# Substitutions in a nanobody designed against the Rhophilin-1 PDZ domain

The target is the PDZ domain of human Rhophilin-1. The site is a patch of loops and neighboring strands, where aromatic and aliphatic side chains lie beside a positively charged arginine.

Target sequence: PVHLTRGEGGFGLTLRGDSPVLIAAVIPGSQAAAAGLKEGDYIVSVNGQPCRWWRHAEVVTELKAAGEAGASLQVVSLLP

Starting nanobody (VHH): EVQLVESGGRLVRTGGSLRLSCAASGRTSSIDVWGWFRQAPGKEREVVAAITVGNGKAWHADFVKGRFTISRDNAKNTVYLQMNSLKPEDTAVYYCAADINRRGRLPIDYWGQGTQVTVSS

Every structure and every change in binding described here comes from computation, with nothing measured at the bench. Residues are numbered sequentially along each chain, without an antibody numbering scheme.

At the start, the binder surrounds target Trp53 with Val33, Phe37, Val47, Ala50, Ala97 and Asp109. Its CDR2 loop covers target Pro50 and Trp54, while CDR3 meets target Tyr42, Arg52, Leu78 and Leu79. Each step alters the working design, meaning the best so far, and is compared with it.

1. What happens with G35L/D109I? Binder Gly35 in CDR1 grazes target Trp53, while Asp109 in CDR3 packs against that tryptophan, hydrogen-bonds to it and forms a salt bridge with target Arg52. The pair is predicted to be strongly deleterious, and no reliable complex emerges. Isoleucine cannot supply those polar bonds and leucine may crowd the ring, but either substitution could be responsible.

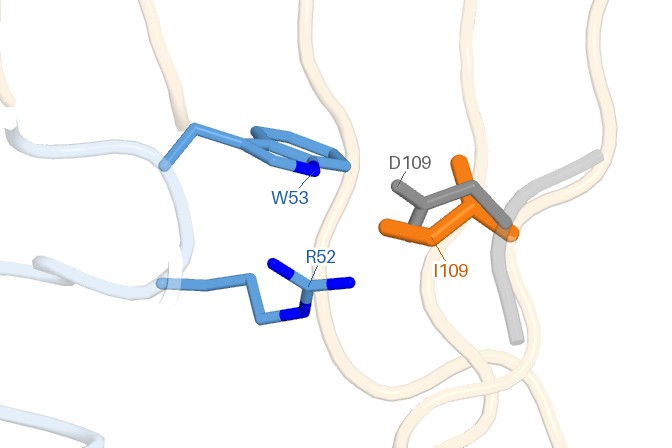
D109I overlaid on the earlier pose near target Arg52 and Trp53, with the old side chain gray, the new one orange and target residues blue. Only one of the repeated predictions is pictured each time, with dashes for its possible hydrogen bonds; only those that persist from model to model count as bonds in the text.

2. How does G104Q fare? Binder Gly104 in CDR3 makes a backbone-to-backbone hydrogen bond with target Leu79. The substitution is predicted to be deleterious, leaving the binder's placement uncertain. Glutamine has the same backbone bonding groups, so the cost may lie in a loop shape that glycine adopts more easily.

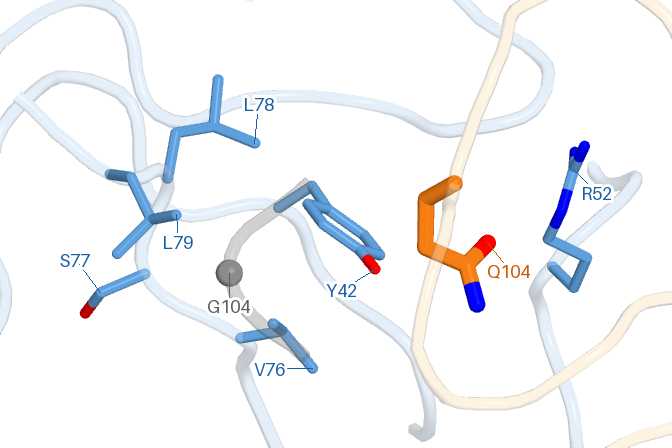
G104Q overlaid on the earlier pose, with target Tyr42, Arg52 and Val76 through Leu79.

3. What about hydrophobic side chains, as in I51L/G104I? Binder Ile51 in CDR2 only brushes target Pro50, and Gly104 has its backbone bond to target Leu79. The prediction is deleterious, with no dependable pose to inspect. Branched isoleucine may restrict the CDR3 backbone, though its effect cannot be separated from that of I51L.

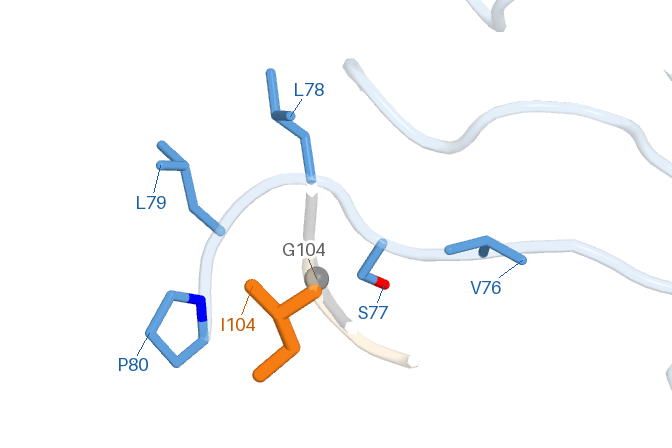
G104I beside target Val76 through Pro80.

4. Does a short, charged side chain behave differently? G104D replaces the same glycine, whose backbone pairs with target Leu79. This too is predicted to be deleterious, and the complex is poorly defined. That amide, hydrocarbon and acid all fall behind suggests a need for glycine's small size or backbone freedom.

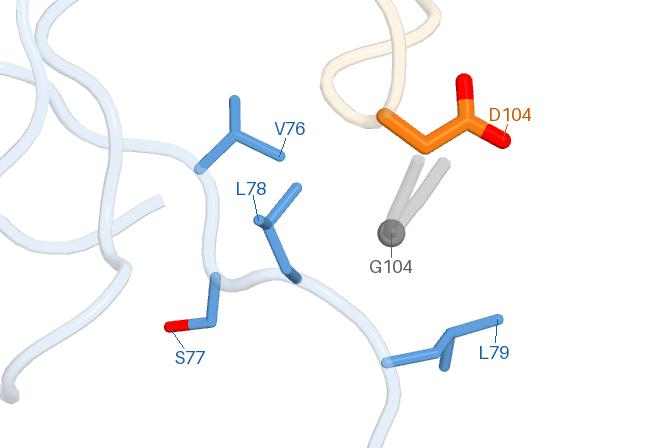
G104D overlaid on the earlier pose, with target Val76 through Leu79.

5. What follows from R105N/P107D, further along CDR3? Binder Arg105 hydrogen-bonds through its backbone to target Tyr42, and Pro107 rests against target Tyr42 and Arg52. A strongly deleterious effect is predicted, without a trustworthy pose. Losing proline plausibly removes both a nonpolar surface and a brace for the loop, although R105N may contribute.

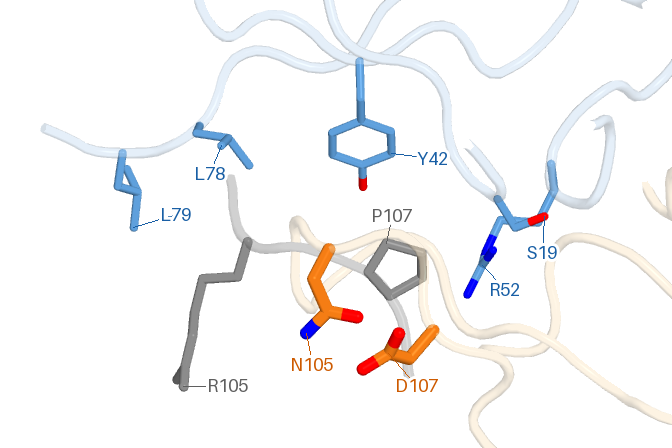
R105N/P107D overlaid on the earlier pose, with target Ser19, Tyr42, Arg52, Leu78 and Leu79.

6. What does K57N do in CDR2? Binder Lys57 makes only glancing contact with target Gly48 and Pro50. The substitution is predicted to be beneficial and enters the working design. Asn57 hydrogen-bonds to the backbone of target Gly48, probably because a short amide is easier to position there than a long, mobile lysine.

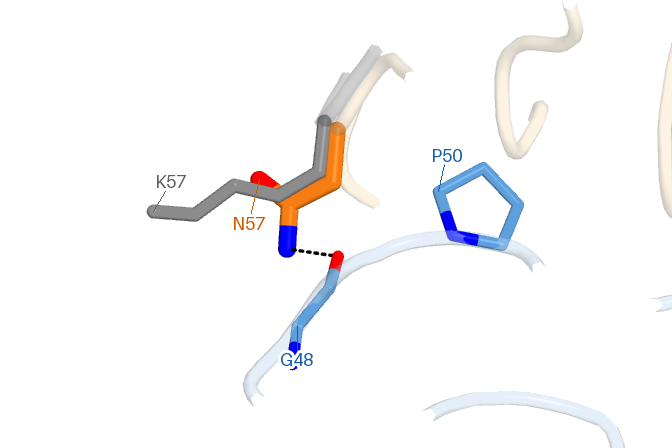
K57N beside target Gly48 and Pro50.

7. How does a smaller hydrophobic residue do in W59V? In the working design, Trp59 of CDR2 lies across target Gln49, Pro50 and Trp54. The exchange is predicted to be deleterious, and the new contacts cannot be assigned with confidence. Valine is presumably too small to replace a broad ring system over this loop.

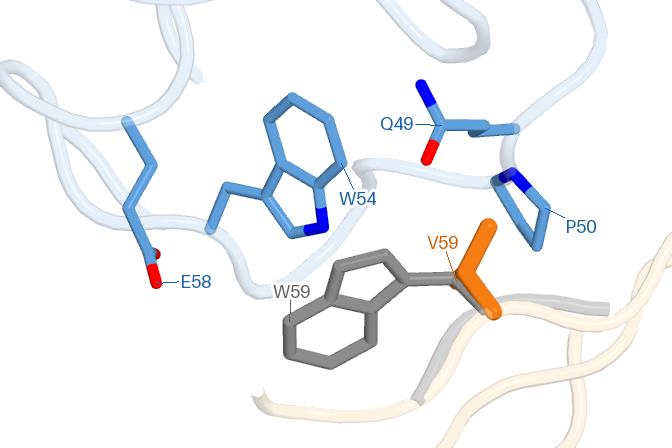
W59V overlaid on the earlier pose, with target Gln49, Pro50, Trp54 and Glu58.

8. What should we expect of G35R/N57H? Binder Gly35 sits at the edge of target Trp53, and Asn57 bonds to the backbone of target Gly48. Together the substitutions are predicted to be strongly deleterious, yielding no convincing complex. Arginine may force bulk and charge into the tryptophan's surroundings, and histidine may miss the backbone bond. Their shares are unknown.

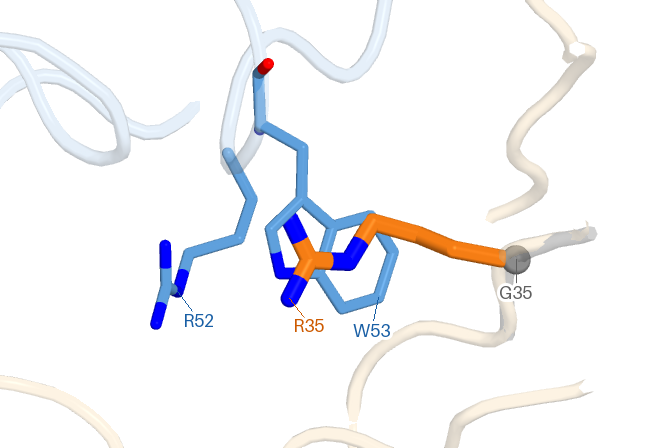
G35R overlaid on the earlier pose, with target Arg52 and Trp53.

9. Where does W34Q/N101Y lead? Binder Trp34 in CDR1 scarcely meets target Trp53, and Asn101 in CDR3 has no consistent partner. The pair is predicted to be beneficial, and both substitutions are carried forward. Gln34 remains marginal, while Tyr101 packs against target Val76, and binder Asp99 loses a packing contact with target Trp53. An aromatic ring reaching a nonpolar strand residue is a plausible explanation, but neither substitution is tested alone.

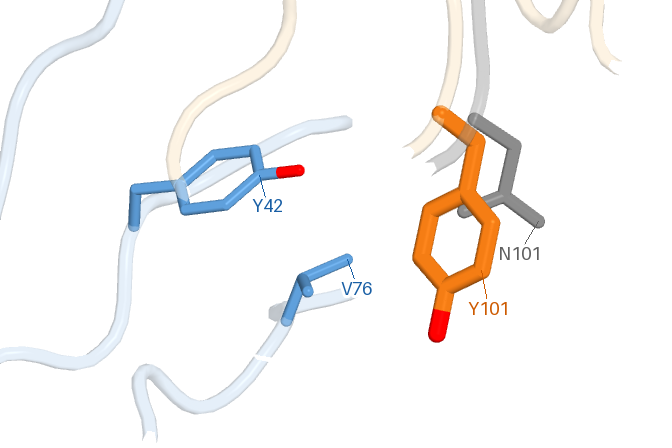
N101Y beside target Tyr42 and Val76.

10. How do the tyrosines of W59Y/L106Y fare? Binder Trp59 covers target Gln49, Pro50 and Trp54, while Leu106 in CDR3 touches target Tyr42 and Leu78. The predicted effect is strongly deleterious. Tyr59 keeps Pro50 and Trp54 but loses Gln49, and Tyr106 keeps Leu78 while trading Tyr42 for target Leu22. Binder Ala50 also comes away from target Pro50. A smaller ring in one place and extra bulk in the other may shift the overall fit.

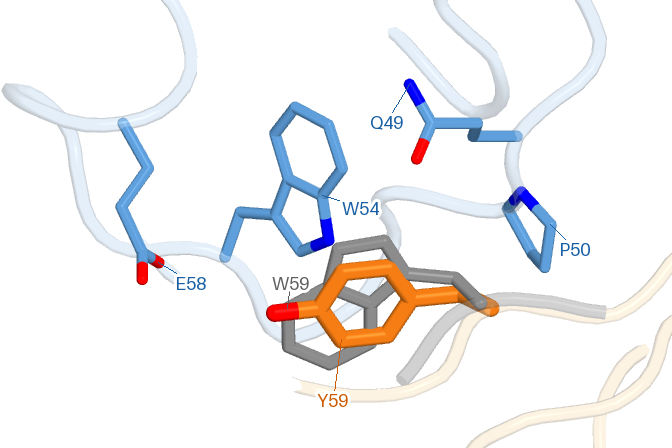
W59Y beside target Gln49, Pro50, Trp54 and Glu58.

11. What is the effect of D99G? Binder Asp99 in CDR3 packs against target Arg52 and forms a salt bridge with it. Glycine is predicted to be strongly deleterious, and the binder finds no well-defined position. Having no side chain may leave a gap or loosen the loop, so this result alone does not show that the charge matters.

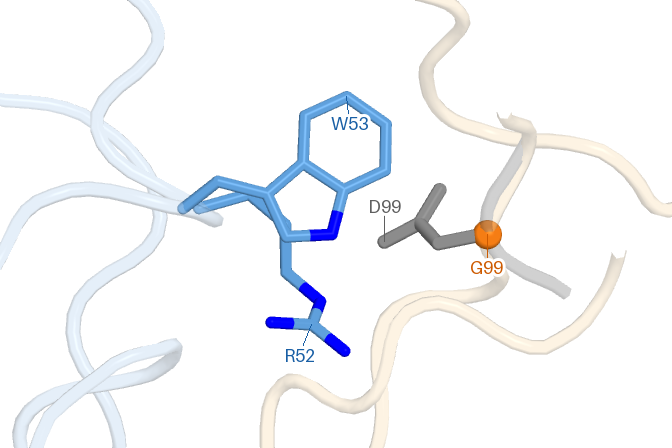
D99G overlaid on the earlier pose, with target Arg52 and Trp53.

12. What comes of V33I/P107E? Binder Val33 in CDR1 contacts target Trp53, and Pro107 lies against target Tyr42 and Arg52. This combination is predicted to be strongly deleterious, with no reliable geometry. As in step 5, an acid replaces the rigid proline, which makes that loss a reasonable suspect. Crowding by isoleucine remains possible too.

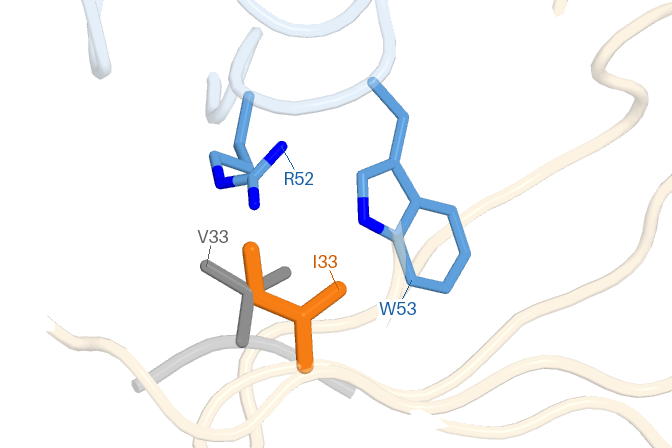
V33I beside target Arg52 and Trp53.

13. How does G35S do on its own? Binder Gly35 has only slight contact with target Trp53. Serine is predicted to be neutral, so the working design keeps glycine. Ser35 also just grazes the ring, but its neighbors adjust: binder Val33, Ala50 and Ala97 lose their packing with Trp53, Asp99 gains packing and a hydrogen bond there, and Tyr101 reaches target Val44. These gains and losses may roughly cancel.

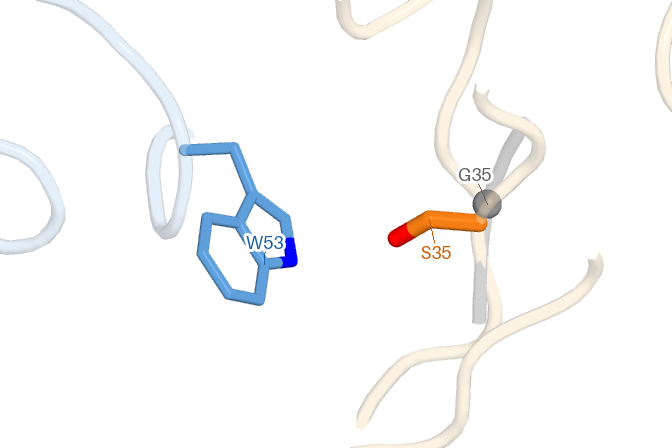
G35S beside target Trp53.

14. And what of serine in CDR2, through A58S? Binder Ala58 lightly brushes target Pro50. The prediction is neutral, and the substitution is not retained. Ser58 is just as peripheral, so its hydroxyl probably has little to engage on the target.

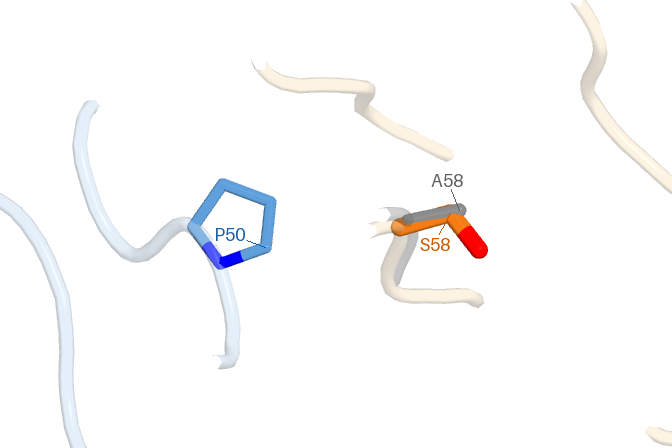
A58S beside target Pro50.

15. What does D99A bring? Binder Asp99 still has its packing and salt bridge with target Arg52. Alanine is predicted to be beneficial and joins the working design. The salt bridge is gone, but Ala99 packs against both Arg52 and Trp53 of the target. Binder Tyr101 adds contacts with target Val44 and Arg52, and the backbone of binder Arg102 hydrogen-bonds to target Tyr42. Set beside step 11, this suggests that a methyl group supplies packing and restraint that glycine lacks, while letting CDR3 settle closer than aspartate does.

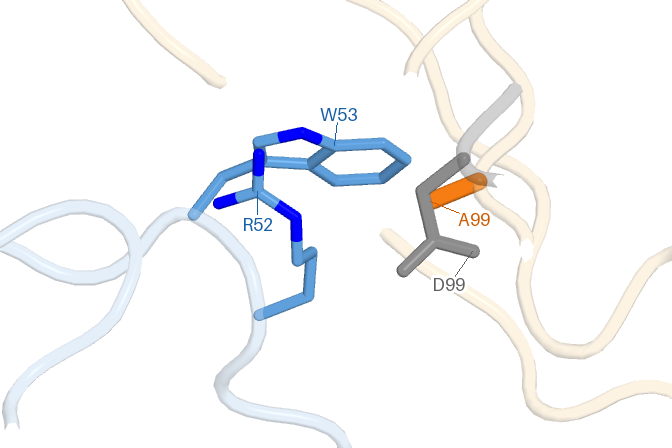
D99A beside target Arg52 and Trp53.

16. What happens when L106G trims another CDR3 side chain? Binder Leu106 now packs only against target Leu78. Its removal is predicted to be deleterious. Gly106 hardly reaches target Tyr42 or Leu78, although binder Tyr101 picks up Leu78. The backbones of binder Arg102 and Arg105 lose their bonds to Tyr42, and Gly104 loses its backbone bond, by now made with target Ser77. Leucine therefore seems to help hold the surrounding loop in place.

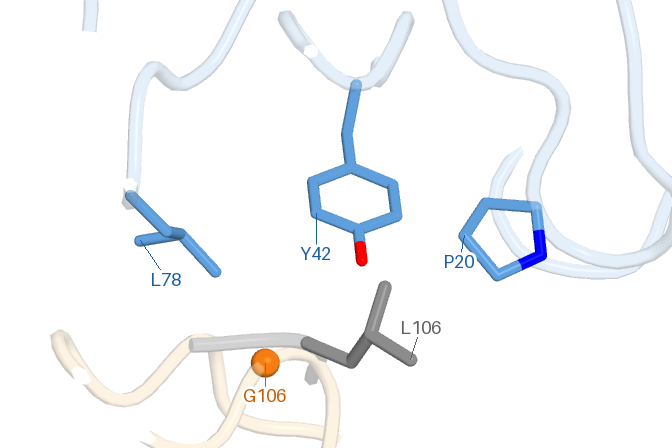
L106G beside target Pro20, Tyr42 and Leu78.

17. How does an aromatic ring fare in P107F? Binder Pro107 now nestles among target Pro20, Tyr42 and Arg52. Phenylalanine is predicted to be strongly deleterious, and no credible pose results. This step isolates the position, and since the pairs placing acids here also fared badly, proline's compact shape and fixed backbone probably matter more than hydrophobicity alone.

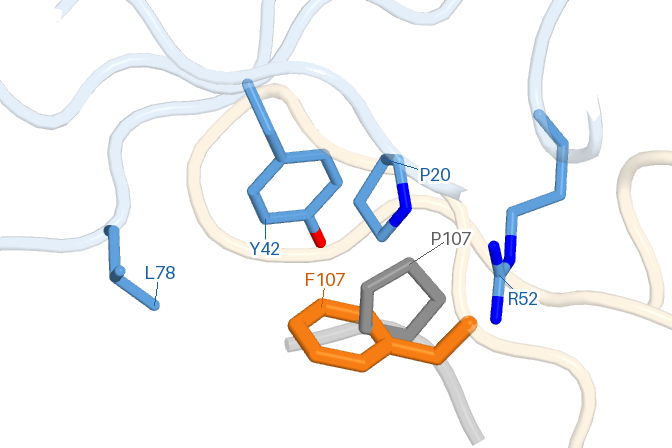
P107F overlaid on the earlier pose, with target Pro20, Tyr42, Arg52 and Leu78.

The best design in this ranked series is the one from step 15, carrying W34Q/K57N/D99A/N101Y. It ranks far above the start, and its interface is predicted with confidence.

Final nanobody: EVQLVESGGRLVRTGGSLRLSCAASGRTSSIDVQGWFRQAPGKEREVVAAITVGNGNAWHADFVKGRFTISRDNAKNTVYLQMNSLKPEDTAVYYCAAAIYRRGRLPIDYWGQGTQVTVSS

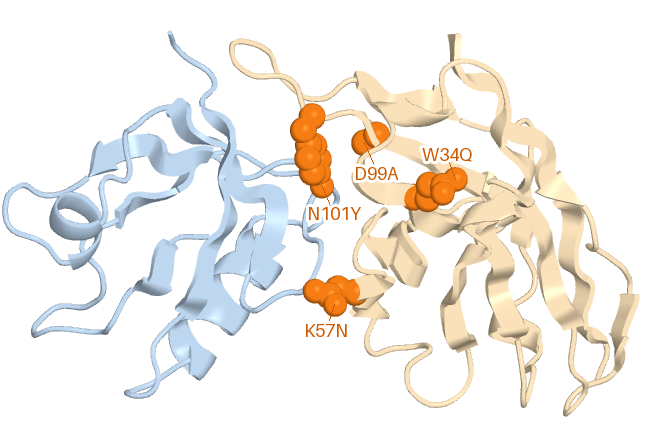
The whole final complex, with the target pale blue, the binder pale orange and the side chains of W34Q/K57N/D99A/N101Y as orange spheres.

What, then, does this target want from a binder? The predictions favor a snug nonpolar pocket around target Trp53, built from binder Val33, Phe37, Val47, Ala50, Ala97 and Ala99, with Asp109 supplying polar bonds to Trp53 and its neighbor Arg52. At binder position 99, alanine is preferred over aspartate, and glycine trails far behind. On one flank, the predictions favor the broad ring of binder Trp59 over target Pro50 and Trp54, and the short amide of Asn57 at the backbone of target Gly48. On the other, they favor a CDR3 that keeps Gly104, Leu106 and Pro107 and offers its backbone to target Tyr42 and Ser77. Binder Tyr101, introduced together with Gln34, covers target Val44 and Val76.

The substitutions to avoid, on these predictions, are those that add a side chain at binder position 104, replace Pro107, shrink Trp59, or reduce position 99 or 106 to glycine. Bulky residues at binder position 35 and the loss of Asp109 also look unfavorable, though that evidence comes only from paired substitutions.